The target was insertion element IS150 protein InsJ-like helix-turn-helix domain-containing protein, from Campylobacterales.

Target sequence, possibly a single domain: MGKIKRLEIDETTSVVIREIIKEDHRYRVRKRANAILYKSQEYSVKEIANLLEVRADTVYEWICKYELEGVESFYDKQGRGRKSILKDSDADRIREQVINSPSVPVANAKVREKLKIFVHDNTLKNYLKKTQIELHKSKESTT

Starting nanobody (VHH), numbered sequentially like the target: QVQLQESGGGLVQAGGSLRLSCAASGNSSDTDVIGWYRQAPGKEREFVAAIDRGGITAYADSVKGRFTISRDNAKNTVYLQMNSLKPEDTAVYYCASSQSKYWGQGTQVTVSS

Backbone model:
Amino acid sequence: MGKIKRLEIDETTSVVIREIIKEDHRYRVRKRANAILYKSQEYSVKEIANLLEVRADTVYEWICKYELEGVESFYDKQGRGRKSILKDSDADRIREQVINSPSVPVANAKVREKLKIFVHDNTLKNYLKKTQIELHKSKESTT
Amino acid sequence: QVQLQESGGGLVQAGGSLRLSCAASGNSSDTDVIGWYRQAPGKEREFVAAIDRGGITAYADSVKGRFTISRDNAKNTVYLQMNSLKPEDTAVYYCASSQSKYWGQGTQVTVSS
Repeated sequence: MGKIKRLEIDETTSVVIREIIKEDHRYRVRKRANAILYKSQEYSVKEIANLLEVRADTVYEWICKYELEGVESFYDKQGRGRKSILKDSDADRIREQVINSPSVPVANAKVREKLKIFVHDNTLKNYLKKTQIELHKSKESTT
Repeated sequence: QVQLQESGGGLVQAGGSLRLSCAASGNSSDTDVIGWYRQAPGKEREFVAAIDRGGITAYADSVKGRFTISRDNAKNTVYLQMNSLKPEDTAVYYCASSQSKYWGQGTQVTVSS
């Protein structure tokens, strides 16, 4: 019999996972995040599969992918990484939410809260450069 | 401080087989999982397969039934047996360690029709 390994999750990652469980609108993403949290609490794969009503082999796949990719493994478009979470078509939505933000961390907090998009600050910073969205910029229209 | 070295790539005709190896050295805690990715020219890197120290595996749908990942914990080496190869499997194959922290330099696999 092989040993059951707990997942070691640092405090910052634990906060992100719990926020995904609470807030992400996609049920499958929340399920995957829950599976990882349960595994960090030493639940067996059989217990996790029962709790989440999925097959045991599905739980194994989720754990293995998480061990390899971290939080990005929760999203269906995993092959595109965190950069694909912020699509070019999202630019107008993101600009609207971040236009008055003084810094990237503040902008990212709004993106998380309002759009339920969870990316690292550096990922958002690179996206804002790519799409030519500038922080602190005054609107030309005041309507 | 982990070093990953891929080997076993090459040119093969469609329907053929290749076996890739990923030898890991260094800190054993960073090699609890080892995975394979591949990247074809002009495409984003994609997940292929992974295996953890306990033998739990995961595969991309495009390779299930054709590829088999295995692990020798004593040698800290992961193998990817690739059968029934297709031209669309042509790519540079990279191995990666836990949390994608360390990467090998890649090995080219070319499948001719």

All structures and binding outcomes here were computed, not measured.

## Variant 1: position 100

Ser100→Gly replaced a binder CDR3 residue that hydrogen-bonded to the backbone of target Leu68 through both its side chain and its own backbone. With this edit, engagement was predicted to be impaired. The binder could not be placed reliably, perhaps because glycine loosened the backbone pairing.

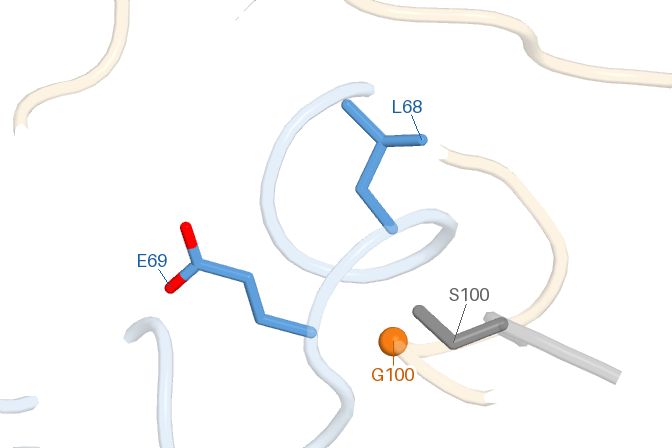
Ser100→Gly beside target Leu68 and Glu69, with the old side chain gray, the new one orange and target residues blue. In every panel, a dashed line is a polar contact in that particular model; the text goes by what most predictions agree on, which may be fewer bonds.

## Variant 2: position 52

Asp52→Tyr removed a CDR2 negative charge lying near the likewise negative target Glu67. In silico, affinity fell sharply. No dependable binding mode emerged, suggesting that the ring's bulk outweighed any relief from repulsion.

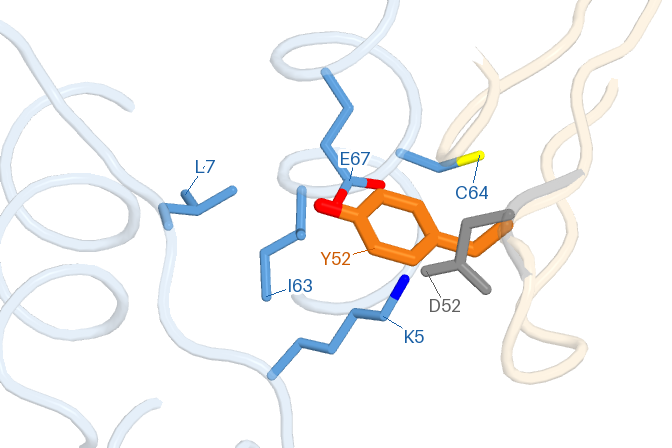
Asp52→Tyr overlaid on the lead's pose, near target Cys64 and Glu67.

## Variant 3: position 33

Val33→Ala shortened a CDR1 side chain resting against target Glu67 and Leu68. The prediction was that binding went up, and this variant became the current lead. Alanine touched the same residues, so the contacts did not explain the gain.

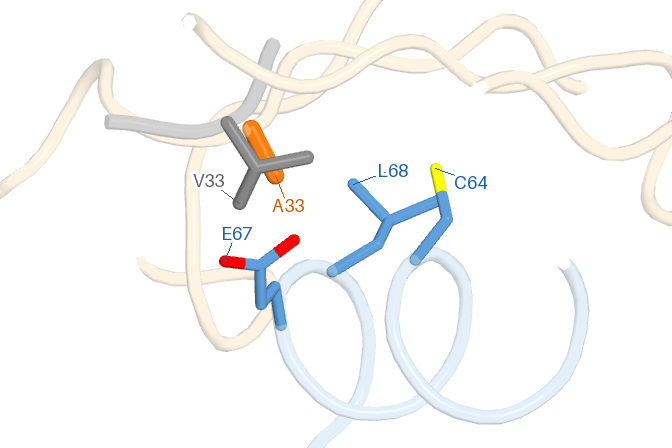
Val33→Ala with target Cys64, Glu67 and Leu68.

## Variant 4: position 50

Ala50→Ile enlarged a CDR2 residue that grazed target Cys64 and Leu68. The modelled consequence was greatly weakened binding. The binder's position became uncertain, possibly because the branched side chain held the target helix away.

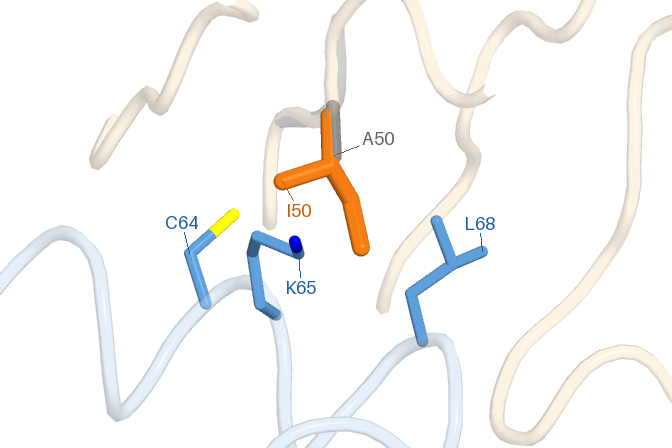
Ala50→Ile overlaid on the lead's pose, near target Cys64, Lys65 and Leu68.

## Variant 5: positions 33, 56, 96 and 100

This variant combined Ala33→Lys, Ile56→Trp, Ala96→Asn and Ser100→Lys. Ala33 had leaned on target Glu67 and Leu68, and Ile56 in CDR2 on target Tyr60. In CDR3, Ala96 had brushed target Leu68 and Ser100 had bonded to its backbone.

With these edits, engagement was predicted to be severely impaired. No reliable complex emerged. Larger polar groups at 33 and 96 may have crowded the target leucine, but no edit could be singled out.

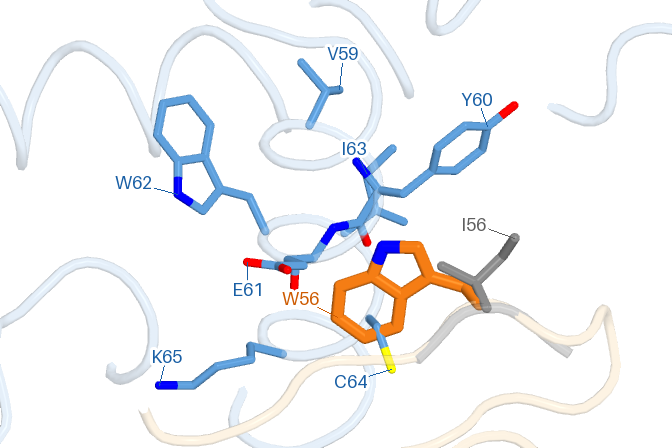
Ile56→Trp overlaid on the lead's pose, near target Tyr60, Glu61 and Cys64.

## Variant 6: position 52

Asp52→Arg reversed the charge of a residue that, in the current lead, touched target Glu67. In silico, affinity dropped steeply. Although arginine could in principle pair with glutamate, the binder found no clear placement. As with tyrosine, size was a plausible cause.

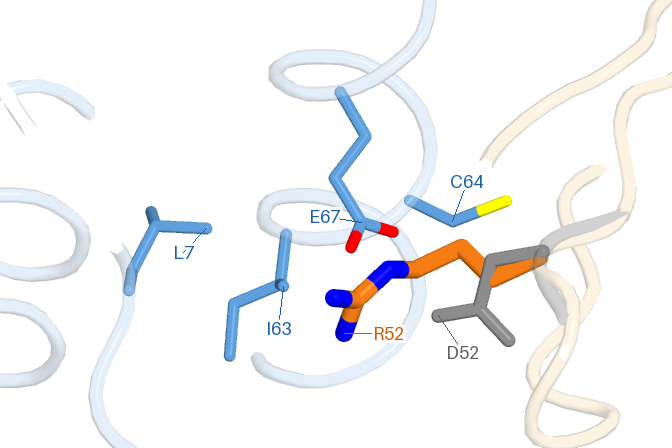
Asp52→Arg overlaid on the lead's pose, near target Cys64 and Glu67.

## Variant 7: positions 34, 50, 56 and 99

Ile34→Leu, Ala50→Phe, Ile56→Met and Gln99→Trp were made together. Ile34 in CDR1 had skimmed target Leu68, Ala50 had grazed target Cys64 and Leu68, and Ile56 had rested on target Tyr60. Gln99 in CDR3 had bonded its side chain to the backbone of target Tyr66 and Glu67, and its backbone to that of Glu67 and Leu68.

The computed call was that binding went far down. The arrangement of the complex was unresolved. Bulk at 50 or loss of the glutamine amide could have contributed, though neither was isolated.

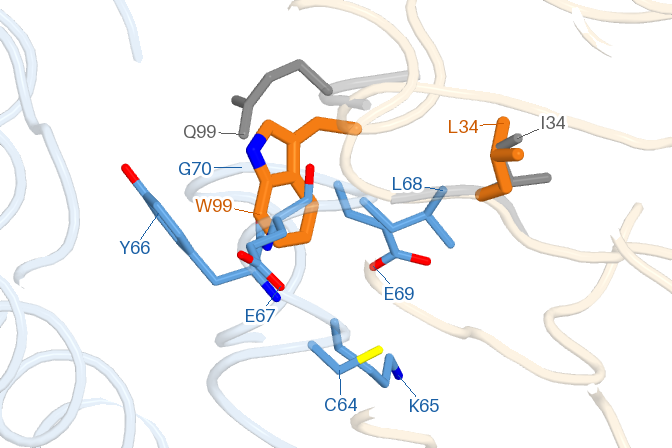
Gln99→Trp and Ile34→Leu overlaid on the lead's pose, along target Cys64 to Gly70.

## Variant 8: position 99

Gln99→Lys put a positive charge in place of the amide bonded to the backbone of target Tyr66 and Glu67. The predicted consequence was much weaker binding. No trustworthy pose remained, perhaps because lysine could not reproduce the amide's hydrogen-bond geometry.

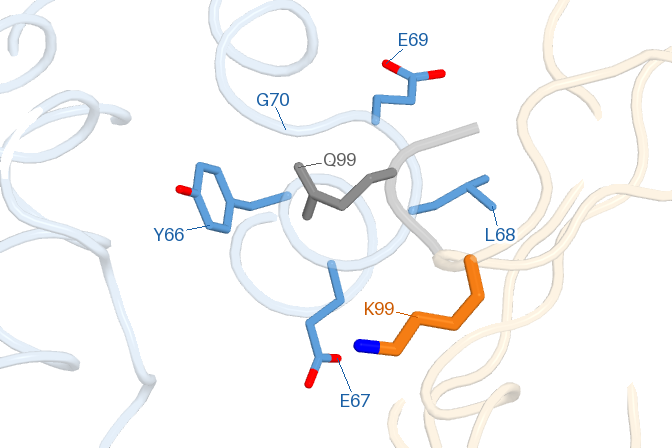
Gln99→Lys overlaid on the lead's pose, beside target Tyr66 to Gly70.

## Variant 9: position 35

Gly35→Gln added a side chain where CDR1 lightly touched target Leu68. With this edit, engagement was expected to be badly impaired. The binder had no well-defined position, suggesting that glycine had left space the target leucine needed.

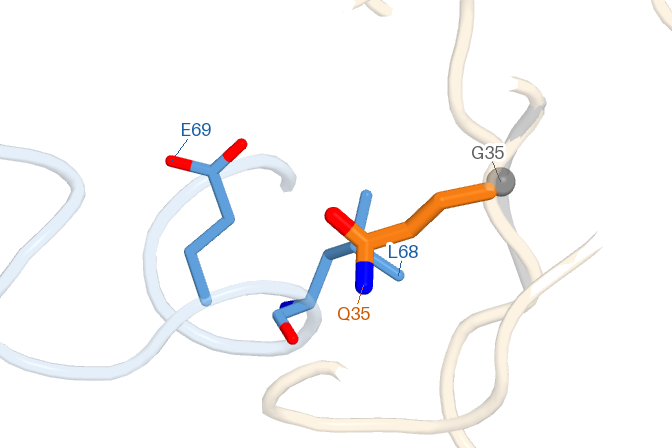
Gly35→Gln overlaid on the lead's pose, near target Leu68 and Glu69.

## Variant 10: position 52

Asp52→Tyr was tried again, now alongside Ala33, with the aspartate touching target Glu67. In silico, affinity was far lower. The pose was again uncertain, so the smaller residue at 33 had apparently not made room for a ring.

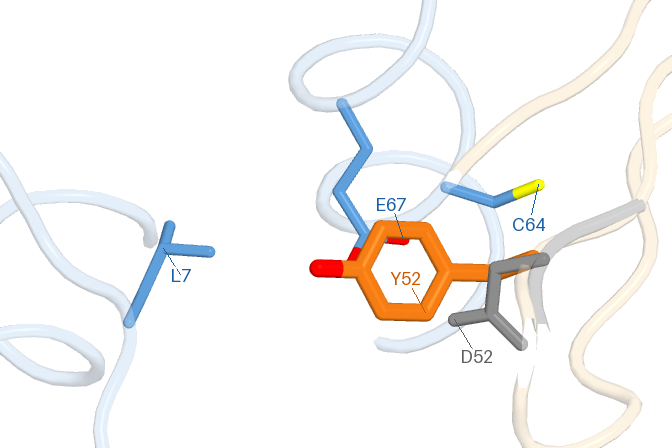
Asp52→Tyr overlaid on the lead's pose, near target Leu7, Cys64 and Glu67.

## Variant 11: position 35

Gly35→Leu placed a hydrophobic side chain at the glycine's light contact with target Leu68. The prediction had binding well down. No credible complex was found. Matching the target leucine's hydrophobicity did not help, which pointed to lack of space.

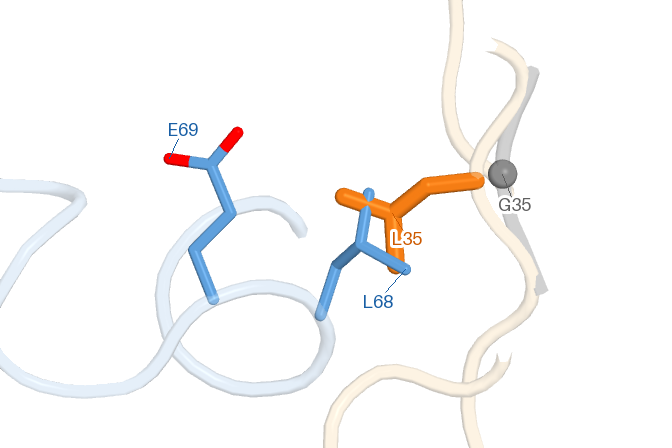
Gly35→Leu overlaid on the lead's pose, near target Leu68 and Glu69.

## Variant 12: position 35

Gly35→Asp introduced a short acidic side chain at the same spot by target Leu68. The modelled consequence was greatly weakened binding, with no settled pose. Amide, hydrophobic and acidic replacements had now fared alike, consistent with crowding.

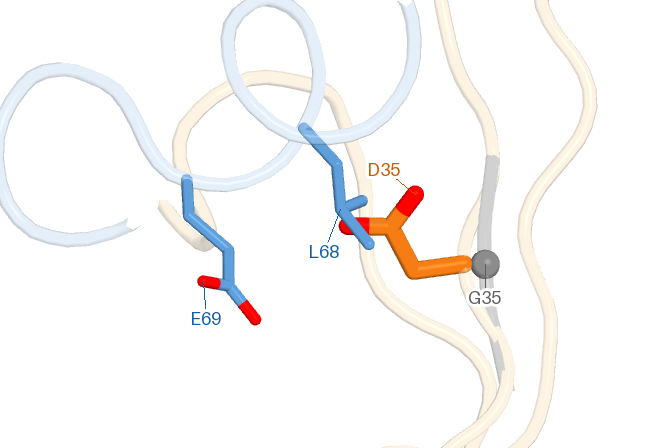
Gly35→Asp overlaid on the lead's pose, near target Leu68 and Glu69.

## Variant 13: position 99

Gln99→Arg exchanged the amide bonded to target Tyr66 and Glu67 for a longer, positive group. With this edit, engagement was predicted to be severely impaired. The binder could not be positioned with confidence. Arginine donates hydrogen bonds readily, so its length or charge probably fitted poorly.

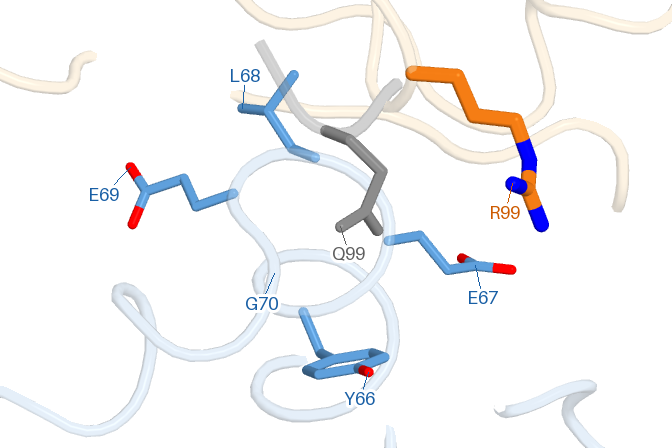
Gln99→Arg overlaid on the lead's pose, beside target Tyr66 to Gly70.

## Variant 14: positions 33, 51, 57 and 98

The edits were Ala33→Asn, Ile51→Tyr, Thr57→Val and Ser98→Lys. Ala33 had rested on target Glu67 and Leu68. The others had made only glancing contacts: Ile51 in CDR2 with target Cys64, Thr57 in CDR2 with target Glu61 and Cys64, and Ser98 in CDR3 with target Glu67 and Leu68.

In silico, affinity fell sharply. Without a reliable pose, the loss could not be traced to any one edit.

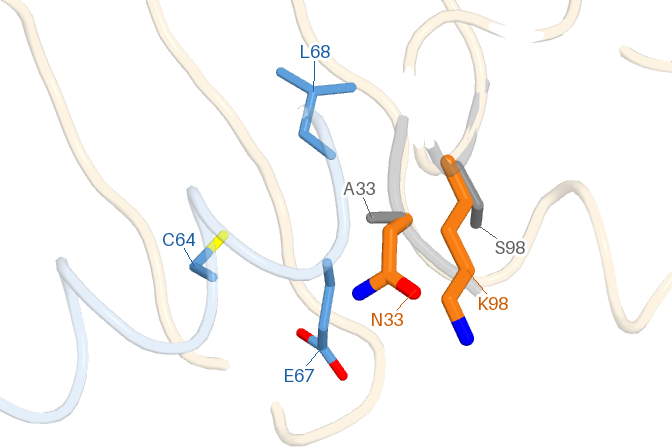
Ala33→Asn and Ser98→Lys overlaid on the lead's pose, near target Cys64, Glu67 and Leu68.

## Variant 15: position 99

Gln99→Asn shortened by one carbon the side chain that reached the backbone of target Tyr66 and Glu67. The computed call was that binding went down. Asn99 kept the backbone pairing with target Glu67 and Leu68 and added a backbone bond to target Asn122, but the side-chain bonds disappeared. The amide probably fell short, although it cost less than either positive residue.

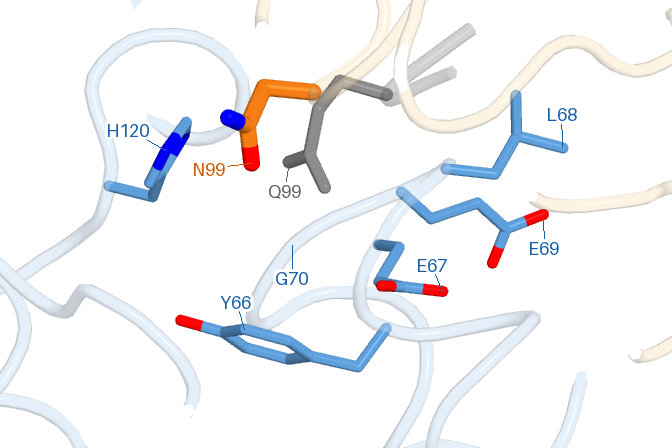
Gln99→Asn with target Tyr66 to Gly70 and His120.

## Variant 16: positions 32, 33, 56 and 100

This variant combined Asp32→Asn, Ala33→Val, Ile56→Trp and Ser100→Lys. Asp32 in CDR1 had no lasting target contact. Ala33 had touched target Glu67 and Leu68, Ile56 had touched target Tyr60, and Ser100 had bonded to the backbone of target Leu68.

The predicted consequence was strengthened binding, and this became the current lead. Asn32 hydrogen-bonded to target Glu67. Lys100 gave up serine's side-chain bond but kept the backbone pairing and formed a salt bridge with target Glu72. Val33 and Trp56 kept their predecessors' partners, while Asp52 stopped pressing on target Glu67.

Removing an acid and adding a base plausibly suited this glutamate-rich surface, but no edit could be credited alone. Trp56 and Lys100 had also appeared in variant 5, so their value could not be read from that result.

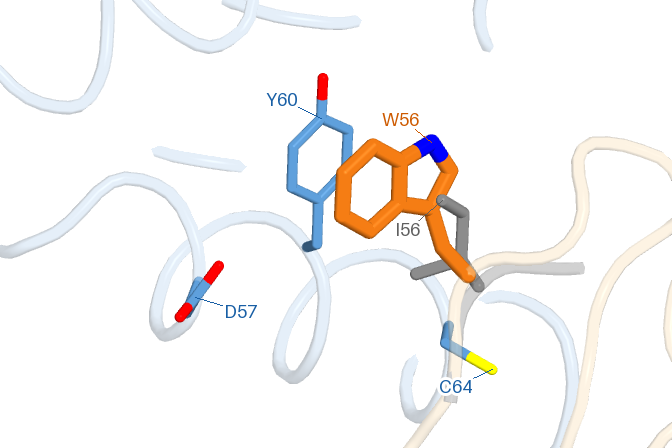
Ile56→Trp with target Asp57, Tyr60 and Cys64.

## Variant 17: position 98

Ser98→Tyr put a ring on a CDR3 residue that only brushed target Glu67 and Leu68. With this edit, engagement was predicted to be enhanced, and the variant became the current lead.

Tyrosine's own contacts stayed faint, but the binder shifted. Val33 gained contact with target Cys64. Asp52 left the like charge of target Glu67 and both packed against and hydrogen-bonded to target Tyr60. Framework Phe47 lost its contacts with target Lys65 and Leu68. The gain therefore seemed to come indirectly, from repositioning.

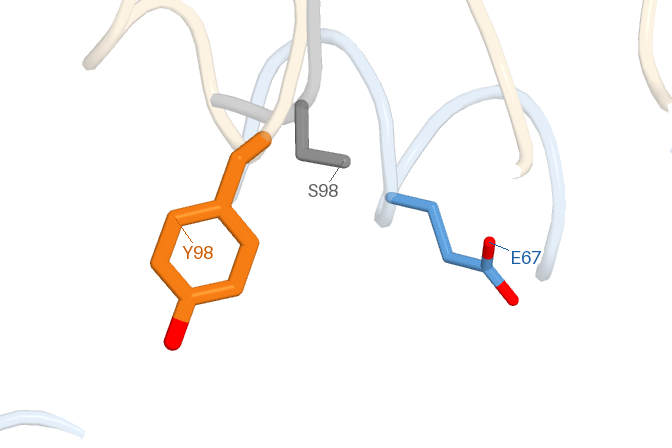
Ser98→Tyr with target Glu67.

## What the predictions favored

Variant 17 was the best design overall, carrying Asp32→Asn, Ile56→Trp, Ser98→Tyr and Ser100→Lys, with position 33 back at valine. Its predicted binding was far better than that of the start, although confidence in the interface was only moderate.

Final sequence: QVQLQESGGGLVQAGGSLRLSCAASGNSSDTNVIGWYRQAPGKEREFVAAIDRGGWTAYADSVKGRFTISRDNAKNTVYLQMNSLKPEDTAVYYCASYQKKYWGQGTQVTVSS

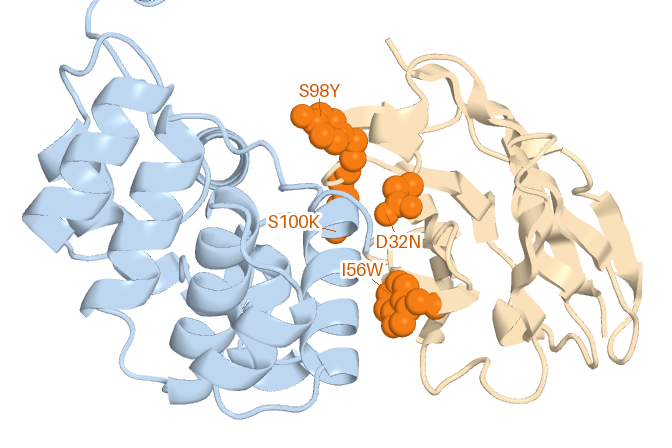
The final complex, with the target pale blue, the binder pale orange and side chains differing from the start as orange spheres.

The predictions favored a binder lying along the target's helical surface from Tyr60 to Glu72. Binder positions 99 and 100 paired their backbones with target Glu67 and Leu68. Glutamine was the preferred residue at 99, and finally packed against target Tyr66 and Gly70.

The target's glutamates were met by hydrogen-bond donors or a positive charge: Asn32 at Glu67, framework Tyr37 at Glu69 and Lys100 at Glu72. Trp56 supplied a broad aromatic surface over target Tyr60, Glu61, Cys64 and Lys65. Position 33 suited a small hydrophobic residue, position 52 a short aspartate able to bond to target Tyr60, and position 98 a tyrosine that appeared to adjust the pose.

The predictions argued against side chains at 35, bulk at 50 or 52, shorter or positive replacements at 99, and glycine at 100. Even on this acidic surface, positive charge seemed useful only where it had room to fit.